# A two-helix binder on the SseB N-terminal domain: notes on an interface

## The covered surface

The target is an SseB protein N-terminal domain-containing protein from Rhodococcus. The binder covers a face built from helices, strands and the loops between them. Everything here is computed: the complexes are modelled, and the rankings come from a model's own scoring of the interface, not from any measurement.

Target sequence: MGALDDGCGELLAEIDAFYQGFGQPDALTAALRSALLLVPVTGDDRLLTSDYGGLTWICVFTSEVAYARYLADRGEFEHGGFRALLGSRVVDELIPALDRPAGVVVDVAGASPMAFPPMEVRA

Starting binder, 64 residues: KKLSFKKKLRKALKKNSDYWLKYYKEKAKKAKEKGDKKRYEAYMKMVKIYENLIKELKKNEKKQ

The covered face is largely greasy. The target's Y52, L55 and W57 form one patch on its strands. Its F18, P25, L28 and M114 form another, and P113, P117 and P118 lie in nearby loops. Charge sits among them: D26, D73 and E120 are acidic, while R74 is basic.

The binder meets this face with two helices. Helix 1 supplies most of the contacts, from F5 to Y24. Helix 2 adds a second row, from M46 to N60, that reaches the target's Y52, L55, P117 and P118. Each mutant below is compared with the best design so far, and its edits are kept only if it ranks higher.

## Helix 2 beside the target's Y52 and P118

The first mutant combines K27A/M46E/L53V, with K27 late in helix 1 and the other two in helix 2. It is expected to be a weaker binder, so the starting design stays in place. Before the edits, M46 packs against the target's P118, L53 packs against its Y52, and K27 makes only slight contact with its D26. Afterwards the model places none of the three new side chains with confidence. One plausible factor is that M46E puts a charge where a greasy side chain had met a proline. With three edits made together, the loss cannot be assigned to any one of them.

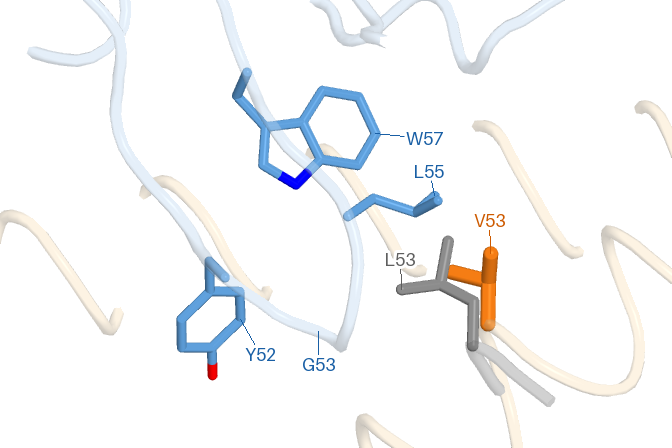
Close-up of L53V, with the old side chain in gray, the new one in orange and the target's Y52, G53, L55 and W57 in blue. The close-ups each come from a single predicted structure, whose polar contacts are dashed; the discussion ignores those that don't recur across predictions.

## Helix 1 at the target's F18 and P25

The next mutant carries a single edit, Y19F, in the second half of helix 1. Predicted affinity is higher, and F19 is carried forward. The tyrosine packs on the target's F18, G23, P25 and L28, and its side chain hydrogen-bonds to the backbone of G23 and Q24. The phenylalanine gives up those hydrogen bonds, keeps all the packing and adds contact with Q24. A likely reading is that this greasy surface rewards the aromatic ring more than the hydroxyl.

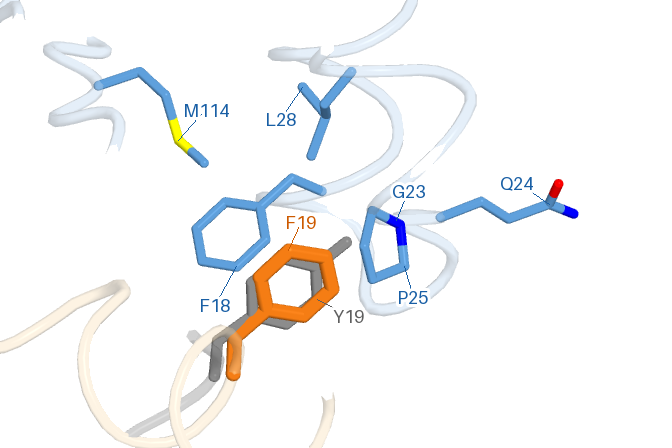
Close-up of Y19F beside the target's F18, G23, Q24, P25, L28 and M114.

## The rim: the target's Y70, D73 and E120

Now three well-separated edits arrive together: F5Q near the start of helix 1, and A42K and N60D in helix 2. The mutant ranks higher by prediction, and all three edits join the best design so far. F5 had packed on the target's T49, S50, C59 and V108. Q5 turns to other neighbors, packing on Y70 and R74 and hydrogen-bonding to the backbone of Y70. A42 had no steady contact, whereas K42 packs on the target's E120 and forms a salt bridge with it. D60 keeps N60's hydrogen bond to Y52 and adds packing. The new pairing of opposite charges at E120 may well help, but no edit here is tested alone, so the credit stays shared.

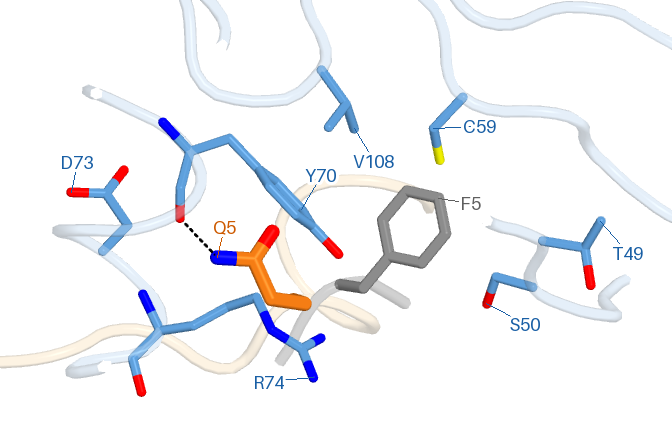
Close-up of F5Q with the target's T49, S50, C59, Y70, D73, R74 and V108.

K8N/K15R/E56D changes two positions in helix 1 and one in helix 2. The predicted ranking is essentially unchanged, and the edits are not kept. K8 forms a salt bridge with the target's D73 and packs on D73 and A109. N8 replaces the salt bridge with a hydrogen bond to D73 and packs on V108 and A109, while the binder's S4 also gains a hydrogen bond to D73. R15 still packs on the target's Y19, and D56 keeps both the packing and the backbone hydrogen bond to Y52. Each substitution is conservative in size or polarity, which probably explains the small effect.

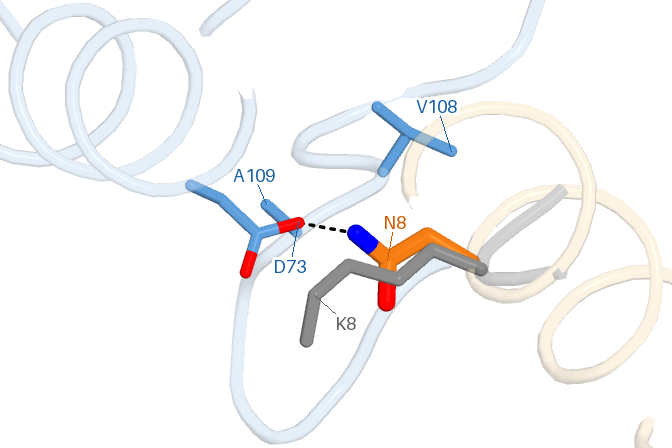
Close-up of K8N and the target's D73, V108 and A109.

## The target's Y52–W57 patch and P113

L53Q returns to helix 2, this time as a lone edit. It brings a predicted loss, and L53 stays. The leucine packs on the target's Y52. The glutamine only grazes Y52, G53, L55 and W57, with no firm contact to any of them. Presumably a polar amide is a poor partner for so greasy a patch.

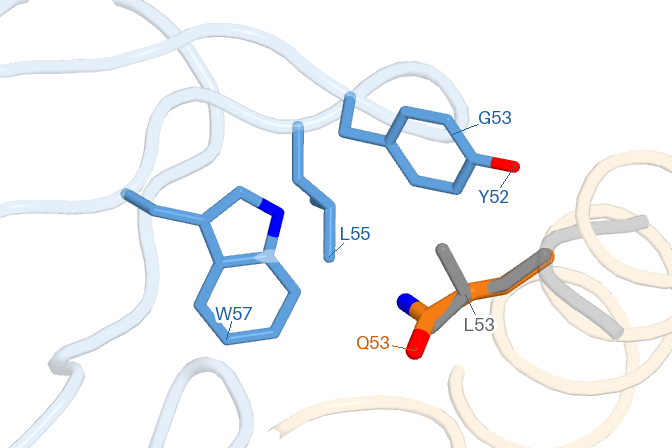
Close-up of L53Q over the target's Y52, G53, L55 and W57.

A12G trims one of the smallest side chains in helix 1. The mutant ranks lower by prediction, so alanine remains. A12 packs on the target's P113, and G12 keeps only a faint contact there. Glycine has no side chain to offer the proline, which is the simplest explanation.

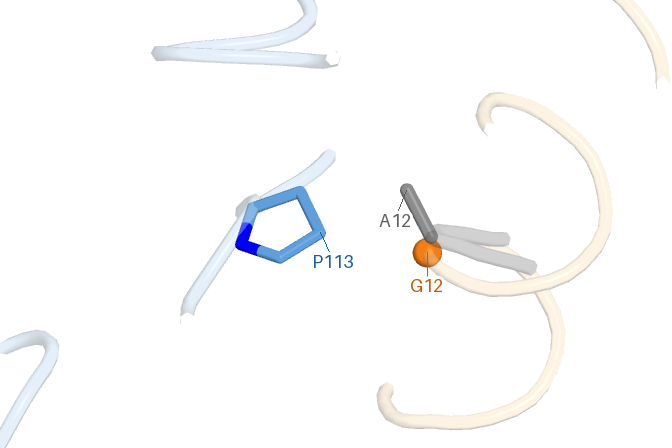
Close-up of A12G at the target's P113.

## Polar neighbors: the target's S50, D26, A111 and E120

Q5V/K6G/K42R alters two neighbors in helix 1 and one position in helix 2. Predicted affinity is about level with the best design so far, which stands. V5 loses the hydrogen bond to the backbone of the target's Y70 but still packs on Y70 and R74. K6 had hydrogen-bonded to the backbone of the target's D51, while G6 makes only slight contact with S50. R42 packs on E120 without the modelled salt bridge. Elsewhere, K8 gains packing on V108 and Y23 on D26. These small gains may offset the losses, though the contacts do not settle it.

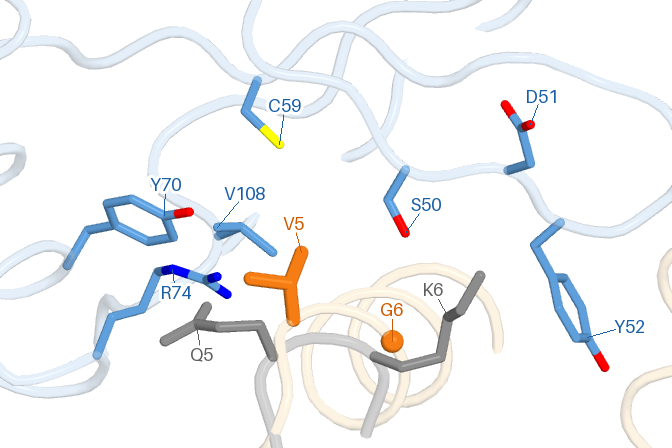
Close-up of Q5V and K6G with the target's S50, D51, Y52, C59, Y70, R74 and V108.

K6N tests position 6 by itself. The mutant is predicted to hold level, and lysine is retained. The hydrogen bond to the backbone of the target's D51 gives way to one with S50. One polar contact replaces another, which fits the flat result.

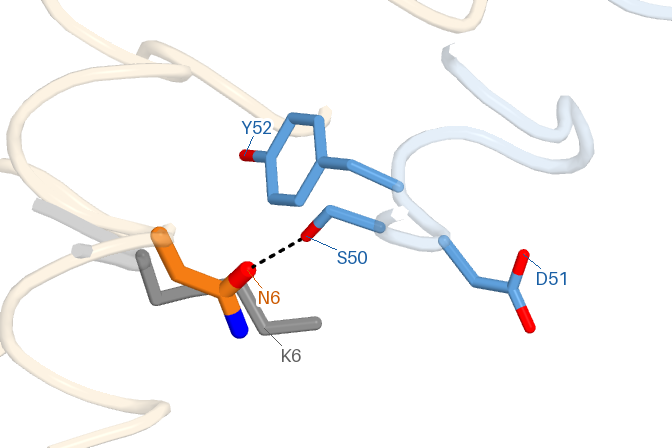
Close-up of K6N near the target's S50, D51 and Y52.

Y23I swaps an aromatic side chain for a branched aliphatic one, late in helix 1. No clear change in predicted affinity follows, and the tyrosine stays. Y23 packs on the target's P25 and hydrogen-bonds to its D26. I23 loses the hydrogen bond but keeps the packing. Two contacts elsewhere also disappear, L9 with V105 and F19 with Q24. Perhaps greasy contact with the proline is enough at this position.

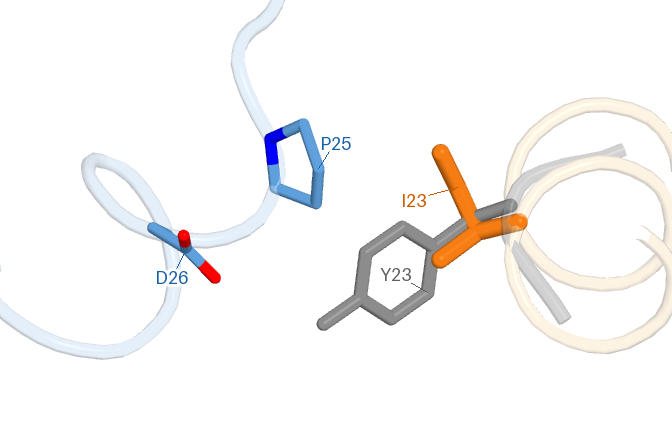
Close-up of Y23I with the target's P25 and D26.

K15R isolates an edit seen earlier in a trio. It ranks about even with the best design so far by prediction, and lysine is kept. Both side chains pack on the target's Y19, and R15 adds a hydrogen bond to the backbone of A111. Since both are long and positively charged, the similar ranking is unsurprising, although the extra hydrogen bond earns no visible gain.

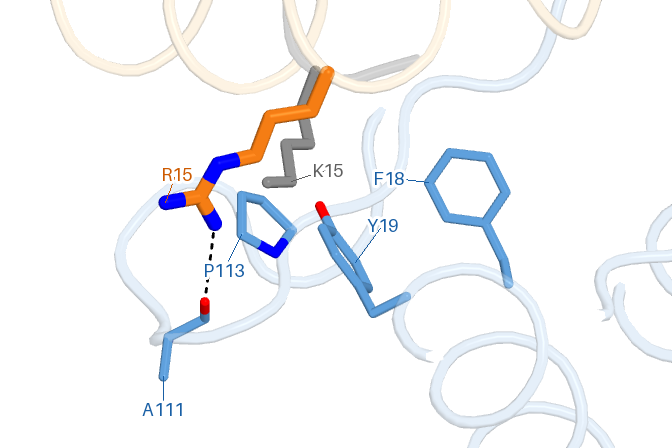
Close-up of K15R among the target's F18, Y19, A111 and P113.

R10L removes a positive charge from helix 1. Predicted affinity barely moves, and the arginine remains. R10 and L10 both pack on the target's Y52, and in the mutant K6 packs there too. It seems that Y52's broad aromatic side chain can accept either kind of partner here.

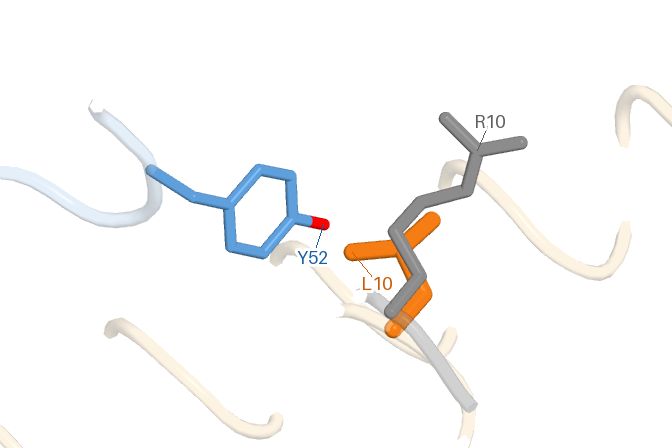
Close-up of R10L against the target's Y52.

R39H lies in helix 2. The mutant is predicted to bind about as well as before, so R39 is retained. The arginine forms a salt bridge with the target's E120, and the histidine makes no steady contact with the target. K42 also pairs with E120, which may be why losing one partner costs so little.

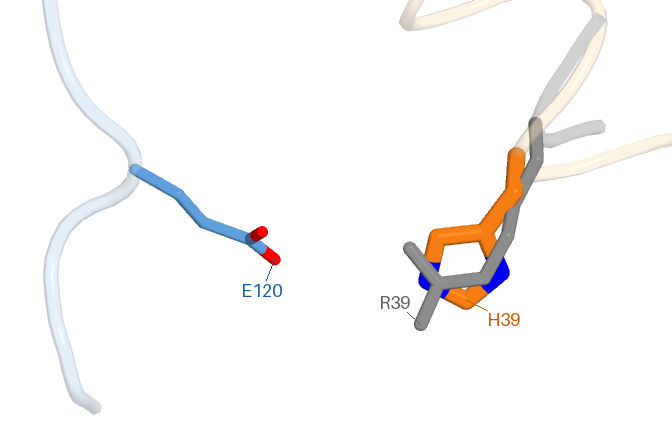
Close-up of R39H and the target's E120.

## The target's F18, M114 and A115

L9A/N16F/E56L makes two changes in helix 1 and one in helix 2. A large predicted loss results, and none of the edits is kept. L9 packs on the target's W57 and V105, but A9 reaches nothing steadily. F16 retains N16's packing on F18, M114 and A115 and adds P113. L56 gives up the backbone hydrogen bond to Y52 and most of the contact there. K15 gains packing on F18, while Q5 loses Y70 and F19 loses Q24. Shortening a greasy side chain at position 9 is a reasonable suspect, but the trio does not isolate it.

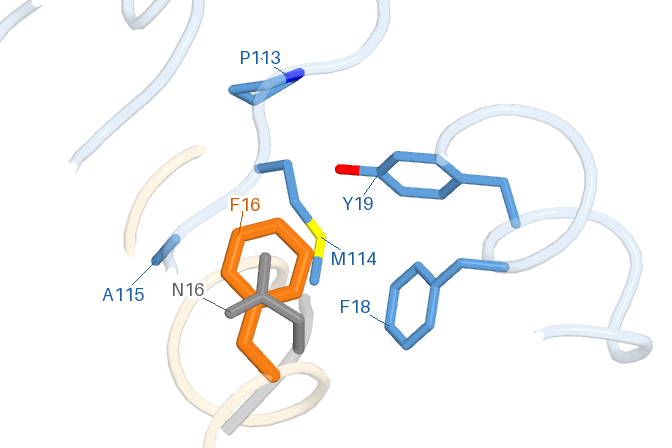
Close-up of N16F with the target's F18, Y19, P113, M114 and A115.

N16T revisits position 16 alone. It is expected to be a stronger binder, and T16 enters the best design so far. N16 packs on the target's F18, M114 and A115, whereas T16 packs on F18 and M114 only. L9 also loses its contact with V105. The listed contacts shrink, so they do not explain the gain. Threonine does remain small and polar, which may suit the spot.

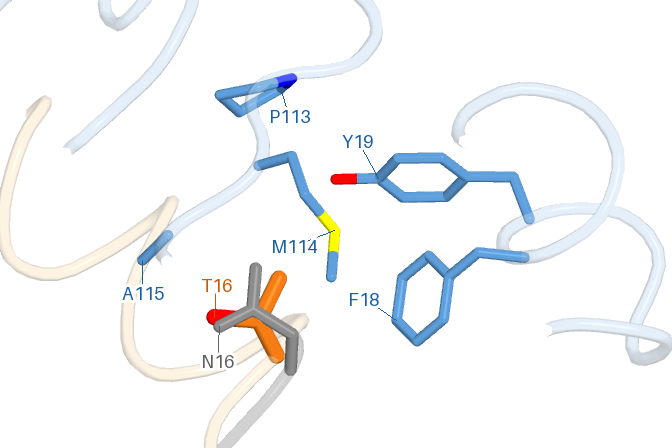
Close-up of N16T with the target's F18, Y19, P113, M114 and A115.

## The target's Y52, W57 and D73

K8T/L13E/L53E places two acids near the aromatic patch and removes a positive charge from helix 1. The mutant ranks far lower by prediction, and the best design so far is unchanged. T8 loses K8's salt bridge with the target's D73 and its packing on A109, and packs on V108 instead. E13 still packs on Y52 and W57, as L13 did. E53 trades packing on those two residues for a hydrogen bond to Y52. E56 loses its contacts with Y52, and Q5 its packing on Y70. New polar contacts appear as well: Y24 to the backbone of P118, and R39 and Y43 to E120. They evidently do not compensate. Acidic groups against a greasy aromatic patch are a likely problem, though the share of each edit is unknown.

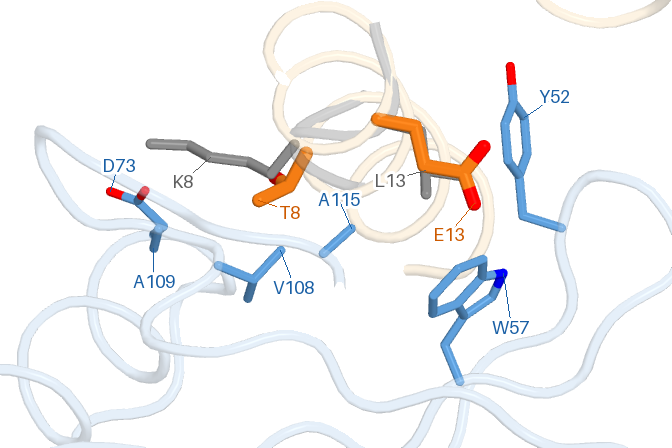
Close-up of L13E and K8T with the target's Y52, W57, D73, V108, A109 and A115.

## Position 16 beside the target's F18 and M114

T16V exchanges a hydroxyl for a methyl group, with almost no change in size. Predicted affinity is much lower, and threonine stays. V16 packs on the target's F18 and M114, as T16 does, and also on A115. L9 regains V105. The contacts therefore improve on paper while the ranking falls, and they do not explain the result. The main chemical difference is polarity, so the hydroxyl probably matters in a way the contact list misses.

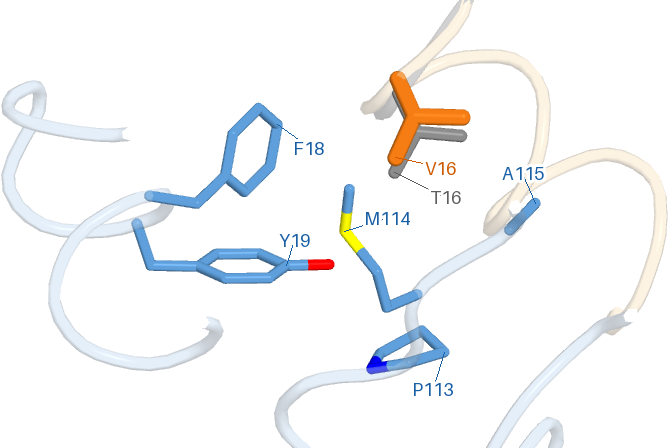
Close-up of T16V with the target's F18, Y19, P113, M114 and A115.

## The assembled interface

The overall best design carries Y19F, F5Q/A42K/N60D and N16T. It ranks far higher than the starting binder by prediction, and its modelled interface is confident.

Best design: KKLSQKKKLRKALKKTSDFWLKYYKEKAKKAKEKGDKKRYEKYMKMVKIYENLIKELKKDEKKQ

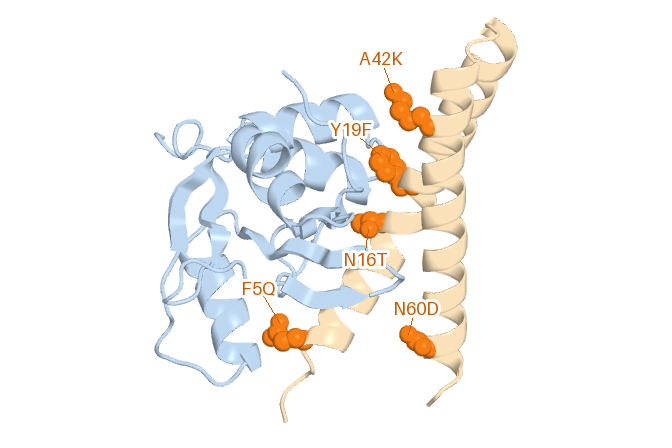
The whole complex, target in pale blue and binder in pale orange, with the side chains that differ from the start shown as orange spheres.

## What this target wants from a binder

The predictions favor a greasy core along helix 1, backed by helix 2. Against the target's F18, P25 and L28, position 19 does better with phenylalanine than with tyrosine. W20 packs on P25, M114, F116 and P117 beside it, but it was never varied, so its importance is only inferred.

Over the target's Y52 and W57, leucine is favored at position 53. Glutamine alone ranks lower there, and valine and glutamate appear only in mutants that lose. Leucines at 9 and 13 look worth keeping too, although their replacements were tested only in company. Position 12 needs at least alanine's methyl group against P113.

Position 16 is the most particular. Threonine outranks both asparagine and valine, so neither polarity nor size alone is a sufficient guide. Phenylalanine fared badly, but only alongside other edits.

At the rim, positive side chains suit the target's acidic residues: K8 faces D73, and K42 faces E120. The evidence is softer here, since K42 arrived with two other edits and the loss of R39's salt bridge changed little. Positions 6, 10, 15 and 23 tolerated the single edits tried, so they offer room for adjusting other properties.

What to avoid, on these predictions, is a polar side chain at 53, acids facing the Y52–W57 patch, glycine at 12 and valine at 16. A longer contact list is also no guarantee of a higher rank, as position 16 shows.